# A nanobody against the exodeoxyribonuclease 7 small subunit

The target is the bacterial exodeoxyribonuclease 7 small subunit: MNKKLDFEKALKELERLVKQLEENDLPLEEALKTFENGINLSRYLAKCLDDAEKRIQQLSRNENDEPTLRAWEGDSENL

The starting nanobody, numbered sequentially along its chain, is: QVQLQESGGGLVQAGGSLRLSCAASGSIRILLIVGWYRQAPGKQRELVAHSFVSGGTDYADSVKGRFTISRDNAKNTVYLQMNSLKPEDTAVYYCNALATDSNRDVNPYWGQGTQVTVSS

In silico complex, binder last:
């Protein structure tokens, strides 16, 4: 799956649901359903961020296993 | 578990119409985001349309005004009405959903795809 595309879609949808809760005078039952949908989206978004953090940690380990060219260039190539 | 099954594909003349269906089955609590993607031979899969639980929709620029996504929540079915079809619309069309199952897990799901071929 393309997780970046799914993340942006889910984030925009969460923003829309939050706006509906803030601006609309929803009946209680409808407001509760909207809130539940928002919670489910936020849980999915949190999972996406956790997965992205793990991939960044893997890349950092791989970068540390290739030190030779970085050492010769000094610190200017550090992010 | 959630399963998505597309239907309604086929061969159609340019300028014609087709309606794709995507039936969702299994332990579904809610379909948060549903959509259609397509992939032509040798190309990357691209977005066609989304339907959001908030009631919103979006479309790829190439299909705006010609395609309409809709959903029937009672049947857990998503539709794509495709009008004014062009040879460039030839592709395998995939249904996609971000769904909550009965265990309250939220996951993306994909169908197997249905072929749409538009002849000139």

Every structure and every change in binding described here comes from computation, and none has been measured.

## CDR3 and CDR2 along the target helices

The mutant V106L+Y109R is predicted to bind far more loosely than the running best, which is the starting design. Binder V106 originally rests against target N40 and Y44, while binder Y109 has no lasting contact. The mutant cannot be placed reliably on the target. Leucine may fit poorly where valine sits, but the added charge could also matter.

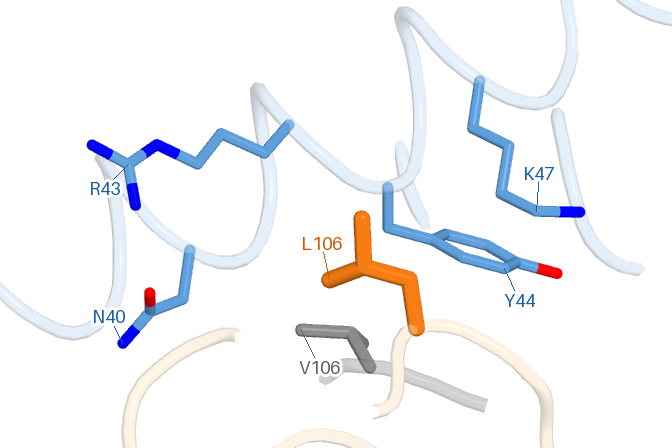
V106L beside target N40, R43, Y44 and K47, with the old side chain gray, the new one orange and target residues blue. Only one of the repeated predictions is pictured each time, with dashes for its possible hydrogen bonds; the text counts only contacts that most of the models share.

Computed against the running best, L98F+V106D is strongly negative for binding. Binder L98 and V106 both lie against the ring of target Y44, and the mutant has no dependable binding position. Enlarging one side chain while charging the other plausibly spoils this nonpolar patch.

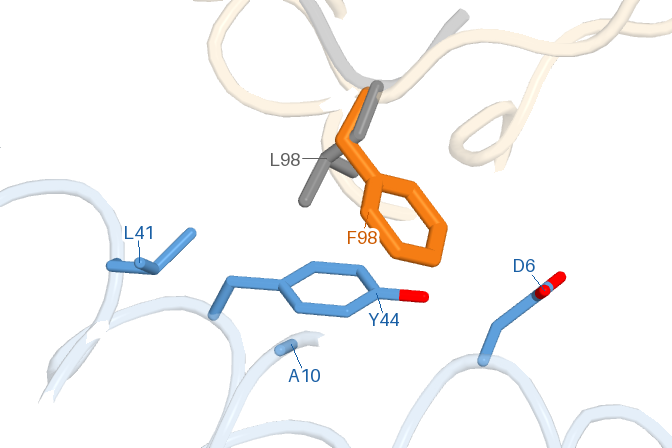
L98F beside target D6, A10, L41 and Y44.

V53I+S54N is expected to greatly disfavor complex formation. In CDR2, V53 nestles against target L17 and N37 and makes a backbone hydrogen bond to target E13. Binder S54 hydrogen-bonds to target E13, R16 and Q20. Both replacements are larger and may crowd this close-fitting turn, although the modelled complex is too uncertain to show how.

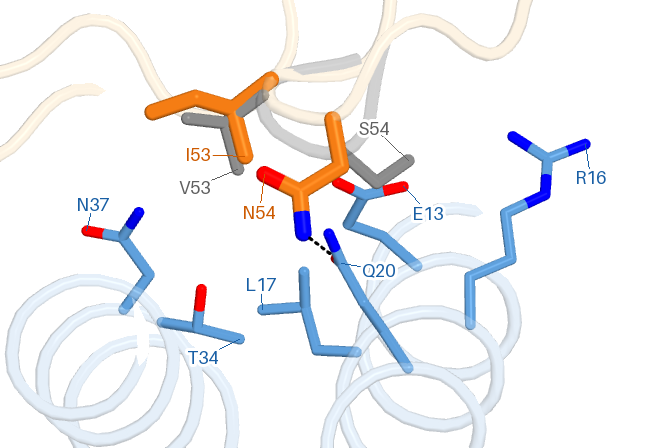
V53I+S54N beside target E13, R16, L17, Q20, T34 and N37.

L98D+V106D is predicted to give a much looser binder than the running best. Carboxylates replace the CDR3 hydrocarbon that covers target Y44, and no convincing complex emerges. The cost of stripping water from these charges, together with their mutual repulsion, is a likely cause.

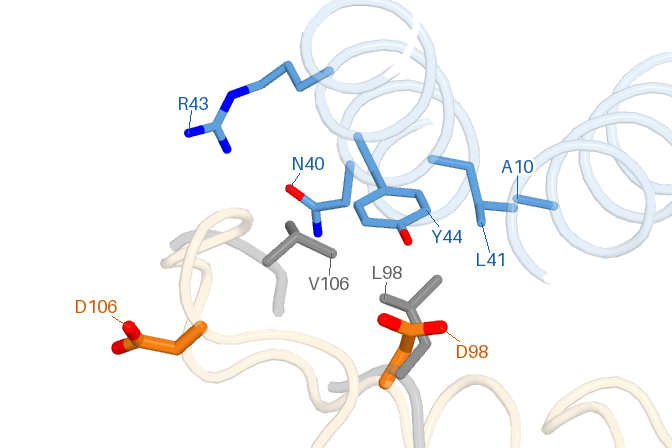
L98D+V106D laid onto the earlier design's pose, with target A10, N40, L41, R43 and Y44.

## CDR1 and its neighboring loops

For L32F+V53T, the computed effect on binding is sharply negative. Binder L32 leans on target N37 and L41, near where binder V53 meets target L17 and N37. The mutant's placement is unresolved. Phenylalanine may be too bulky, while threonine keeps valine's shape but brings a hydroxyl to a partly nonpolar site.

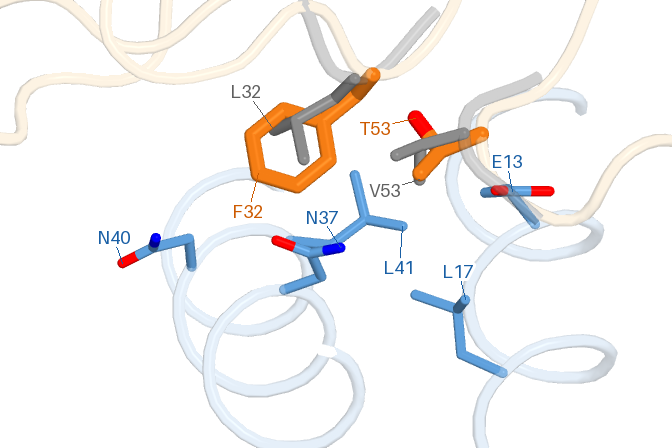
L32F+V53T beside target E13, L17, N37, N40 and L41.

I33Q+T100Y is modelled as strongly disfavoring complex formation. Binder I33 sits against target K9 and A10, whereas binder T100 only grazes target N40. With no trustworthy structure for the mutant, lost hydrophobic contact in CDR1 cannot be separated from added bulk in CDR3.

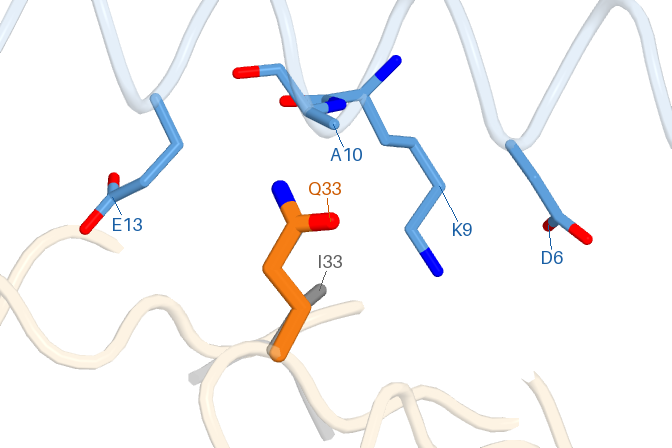
I33Q beside target D6, K9, A10 and E13.

L32F+L98A is expected to bind far less tightly than the running best. The original leucines reach target N37, L41 and Y44 along one helical face, and without them the nanobody finds no clear seat. One site may be overfilled and the other left hollow.

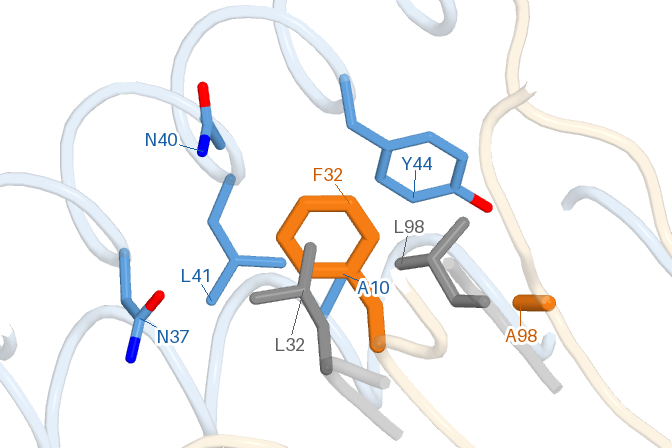
L32F+L98A beside target A10, N37, N40, L41 and Y44.

Against the running best, I30F+S54V computes as a large setback for binding. Binder I30 merely brushes target N37, but binder S54 is hydrogen-bonded among target E13, R16 and Q20. The new contacts cannot be assigned. Valine's lack of a hydroxyl is a reasonable suspect, though the larger CDR1 side chain may contribute.

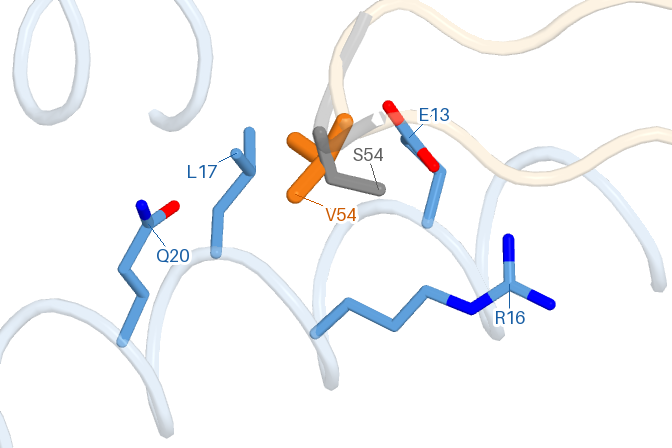
S54V beside target E13, R16, L17 and Q20.

I33E+F52S is predicted to disfavor complex formation. Binder E33 gives up isoleucine's contacts with target K9 and A10 and lies against target E13, where like charges probably repel. Binder S52 hydrogen-bonds to that glutamate but lacks the ring's reach to target K9 and R16. Backbone hydrogen bonds from binder V53 to target E13 and from binder S54 to target Q20 also disappear, suggesting that the disturbance spreads along CDR2.

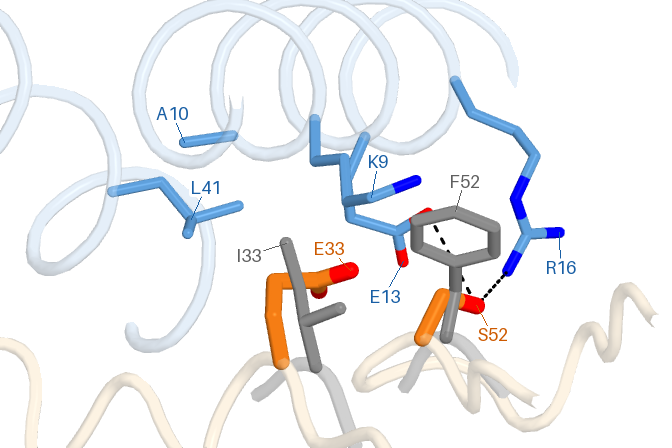
I33E+F52S beside target K9, A10, E13, R16 and L41.

L32Y+V53P is modelled as a far looser binder than the running best. Tyrosine brings a large ring to leucine's place beside target N37 and L41. Proline has no amide hydrogen, so it presumably forfeits the backbone bond to target E13. The mutant settles into no well-defined complex.

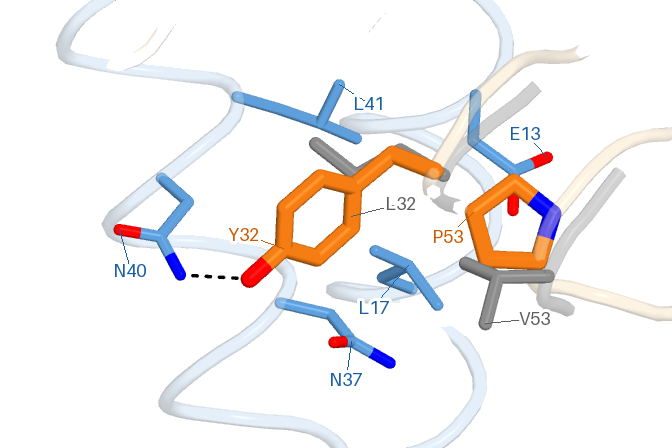
L32Y+V53P beside target E13, L17, N37, N40 and L41.

## The CDR2 ring and the interface rim

The computed outcome of R29K+F52L is negative for binding relative to the running best, still the starting design. Binder R29 forms a salt bridge with target E36, which the shorter lysine fails to maintain despite its equal charge. Binder L52 still touches target E13 but loses the ring's contacts with target K9 and R16. Either loss could explain the result.

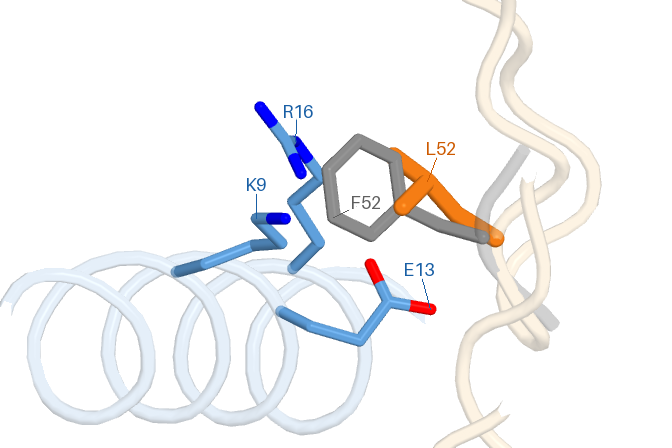
F52L beside target K9, E13 and R16.

F52Y+G56A is predicted to favor complex formation, and it becomes the running best. Binder Y52 preserves the aromatic contact with target K9, E13 and R16, whose charged tips sit on hydrocarbon stems that suit a flat ring. Binder A56 adds a contact with target R16 that glycine lacks. Its methyl group may also stiffen the loop, but neither mutation is tested alone.

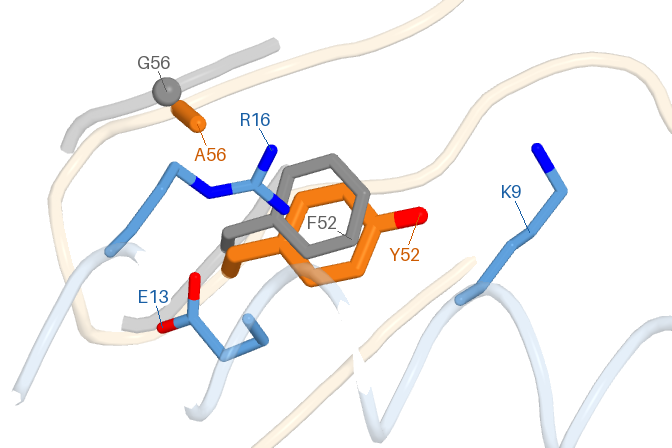
F52Y+G56A beside target K9, E13 and R16.

I28V+R104G is expected to bind about on par with the running best and is not carried forward. Binder position 28 has no persistent contact either way. Binder G104 loses arginine's backbone hydrogen bond to target R43, while contacts appear elsewhere with target M1, N2 and L5. These may compensate, or the arginine may simply contribute little.

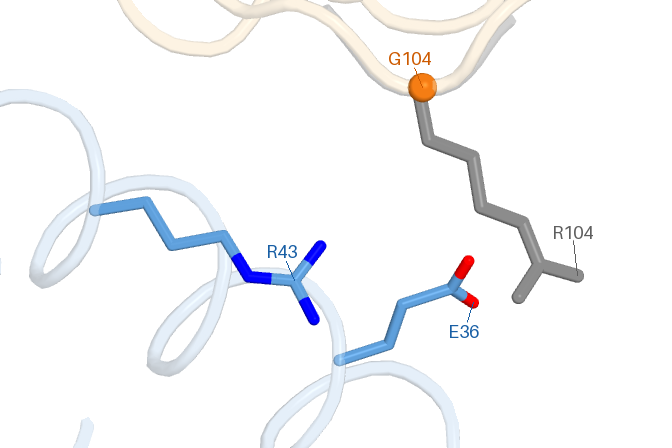
R104G beside target E36 and R43.

Computed against the running best, Y52I+A56T is heavily negative for binding. The ring spanning target K9, E13 and R16 and the methyl against that same arginine both give way to β-branched side chains. These probably match the surface poorly, as no reliable bound arrangement results.

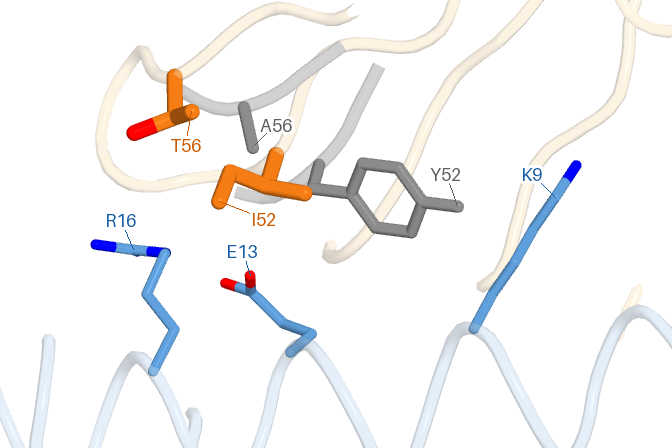
Y52I+A56T beside target K9, E13 and R16.

L32S+Y52E is predicted to weigh strongly against complex formation. Serine is probably too small to replace leucine against target N37, N40 and L41. Glutamate might attract target K9 or R16, but it removes the ring and brings negative charge near target E13. The mutant's contacts remain undetermined.

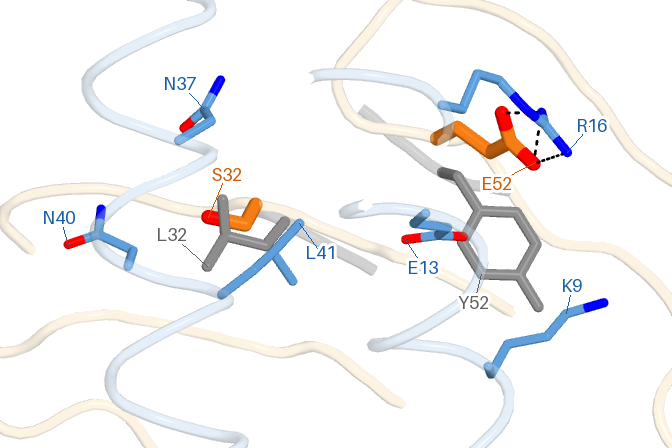
L32S+Y52E beside target K9, E13, R16, N37, N40 and L41.

## Around target N37 and N40

I30T+T100V is predicted to bind more tightly than the running best and takes its place, retaining F52Y+G56A. Where binder I30 only skims target N37, threonine hydrogen-bonds to target K33. Binder V100 rests against target N40, as the similarly shaped threonine does before it. The new hydrogen bond is an appealing explanation, although the gain belongs to the pair.

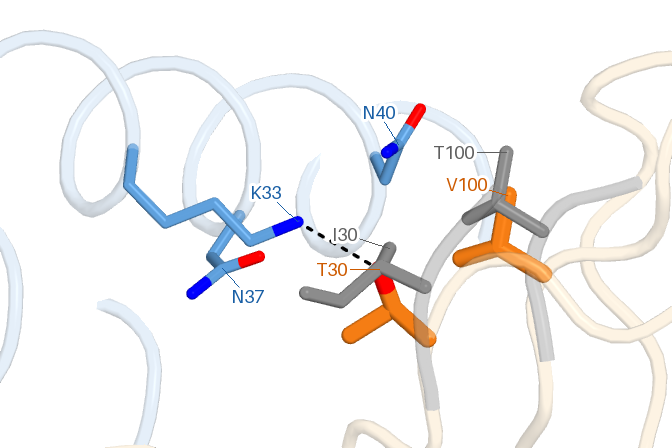
I30T+T100V beside target K33, N37 and N40.

Compared with this new running best, V53I+D58Q computes as severely negative for binding. It enlarges the valine against target L17 and N37 and removes the charge with which binder D58 forms a salt bridge to target K9. No credible complex remains. V53I also appears in an earlier large loss, which suggests a cramped site without proving it.

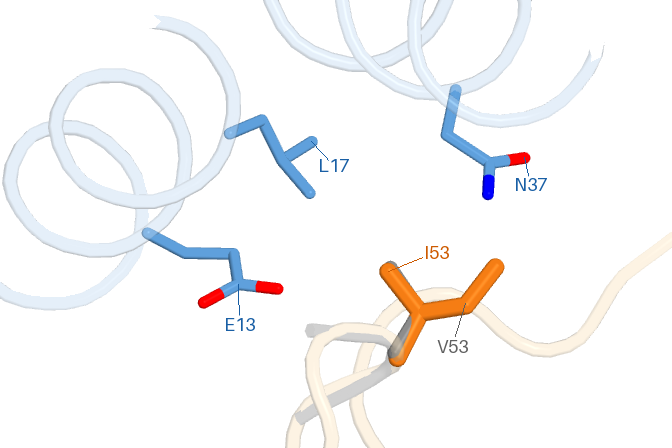
V53I laid onto the earlier design's pose, with target E13, L17 and N37.

L32T+R104L is expected to disfavor complex formation and is set aside. Binder L32 covers target N37, N40 and L41, whereas threonine scarcely reaches the last of these, and the hydrogen bond from binder T30 to target K33 is lost. Binder position 104 is marginal before and after, so the shortened CDR1 side chain is the likelier cause.

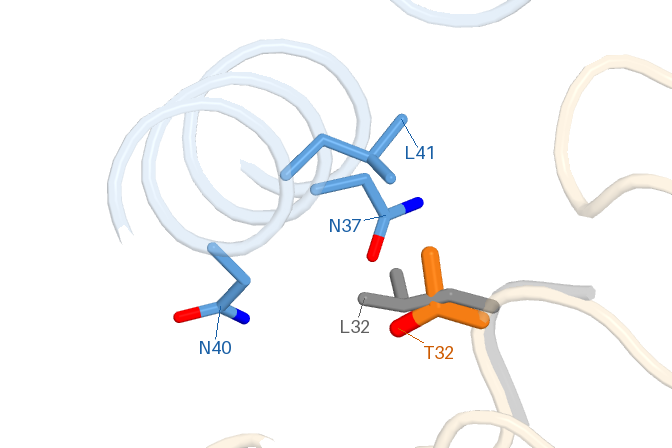
L32T beside target N37, N40 and L41.

## The interface as a whole

The best design overall carries I30T+F52Y+G56A+T100V, has a confidently modelled interface and is predicted to bind far better than the starting nanobody: QVQLQESGGGLVQAGGSLRLSCAASGSIRTLLIVGWYRQAPGKQRELVAHSYVSGATDYADSVKGRFTISRDNAKNTVYLQMNSLKPEDTAVYYCNALAVDSNRDVNPYWGQGTQVTVSS

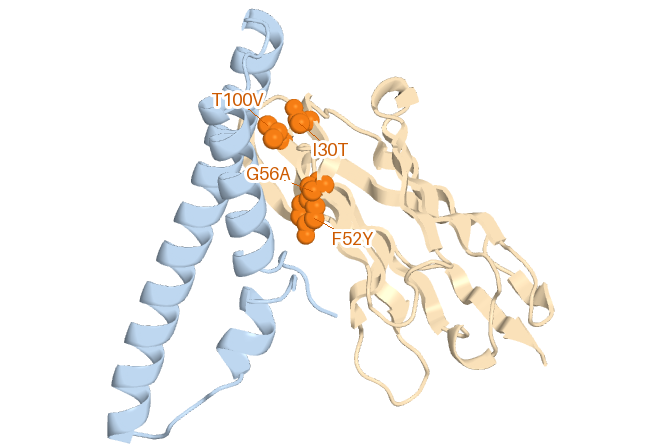
The whole final complex, with the target pale blue, the binder pale orange and side chains that differ from the start as orange spheres.

Along the target helix bearing K9, E13, R16 and Q20, the predictions favor a closely fitted CDR2: an aromatic ring at 52, valine with a free backbone amide at 53, serine at 54, alanine at 56 and an acidic side chain at 58. Binder I33 adds nonpolar contact with target L5 and A10.

Along the target helix from K33 to K47, they favor medium-sized aliphatic side chains at binder positions 32, 98, 100 and 106. Polar partners border this patch, with binder R29, T30 and N107 meeting target E36, K33 and K47 respectively. Binder positions 28 and 104 appear more tolerant.

Because all mutations come in pairs, these preferences are inferences. The predictions argue against charge in the nonpolar patches, rings or short side chains in place of binder L32 and L98, extra bulk at the tip of CDR2, and removal of the ring at binder position 52.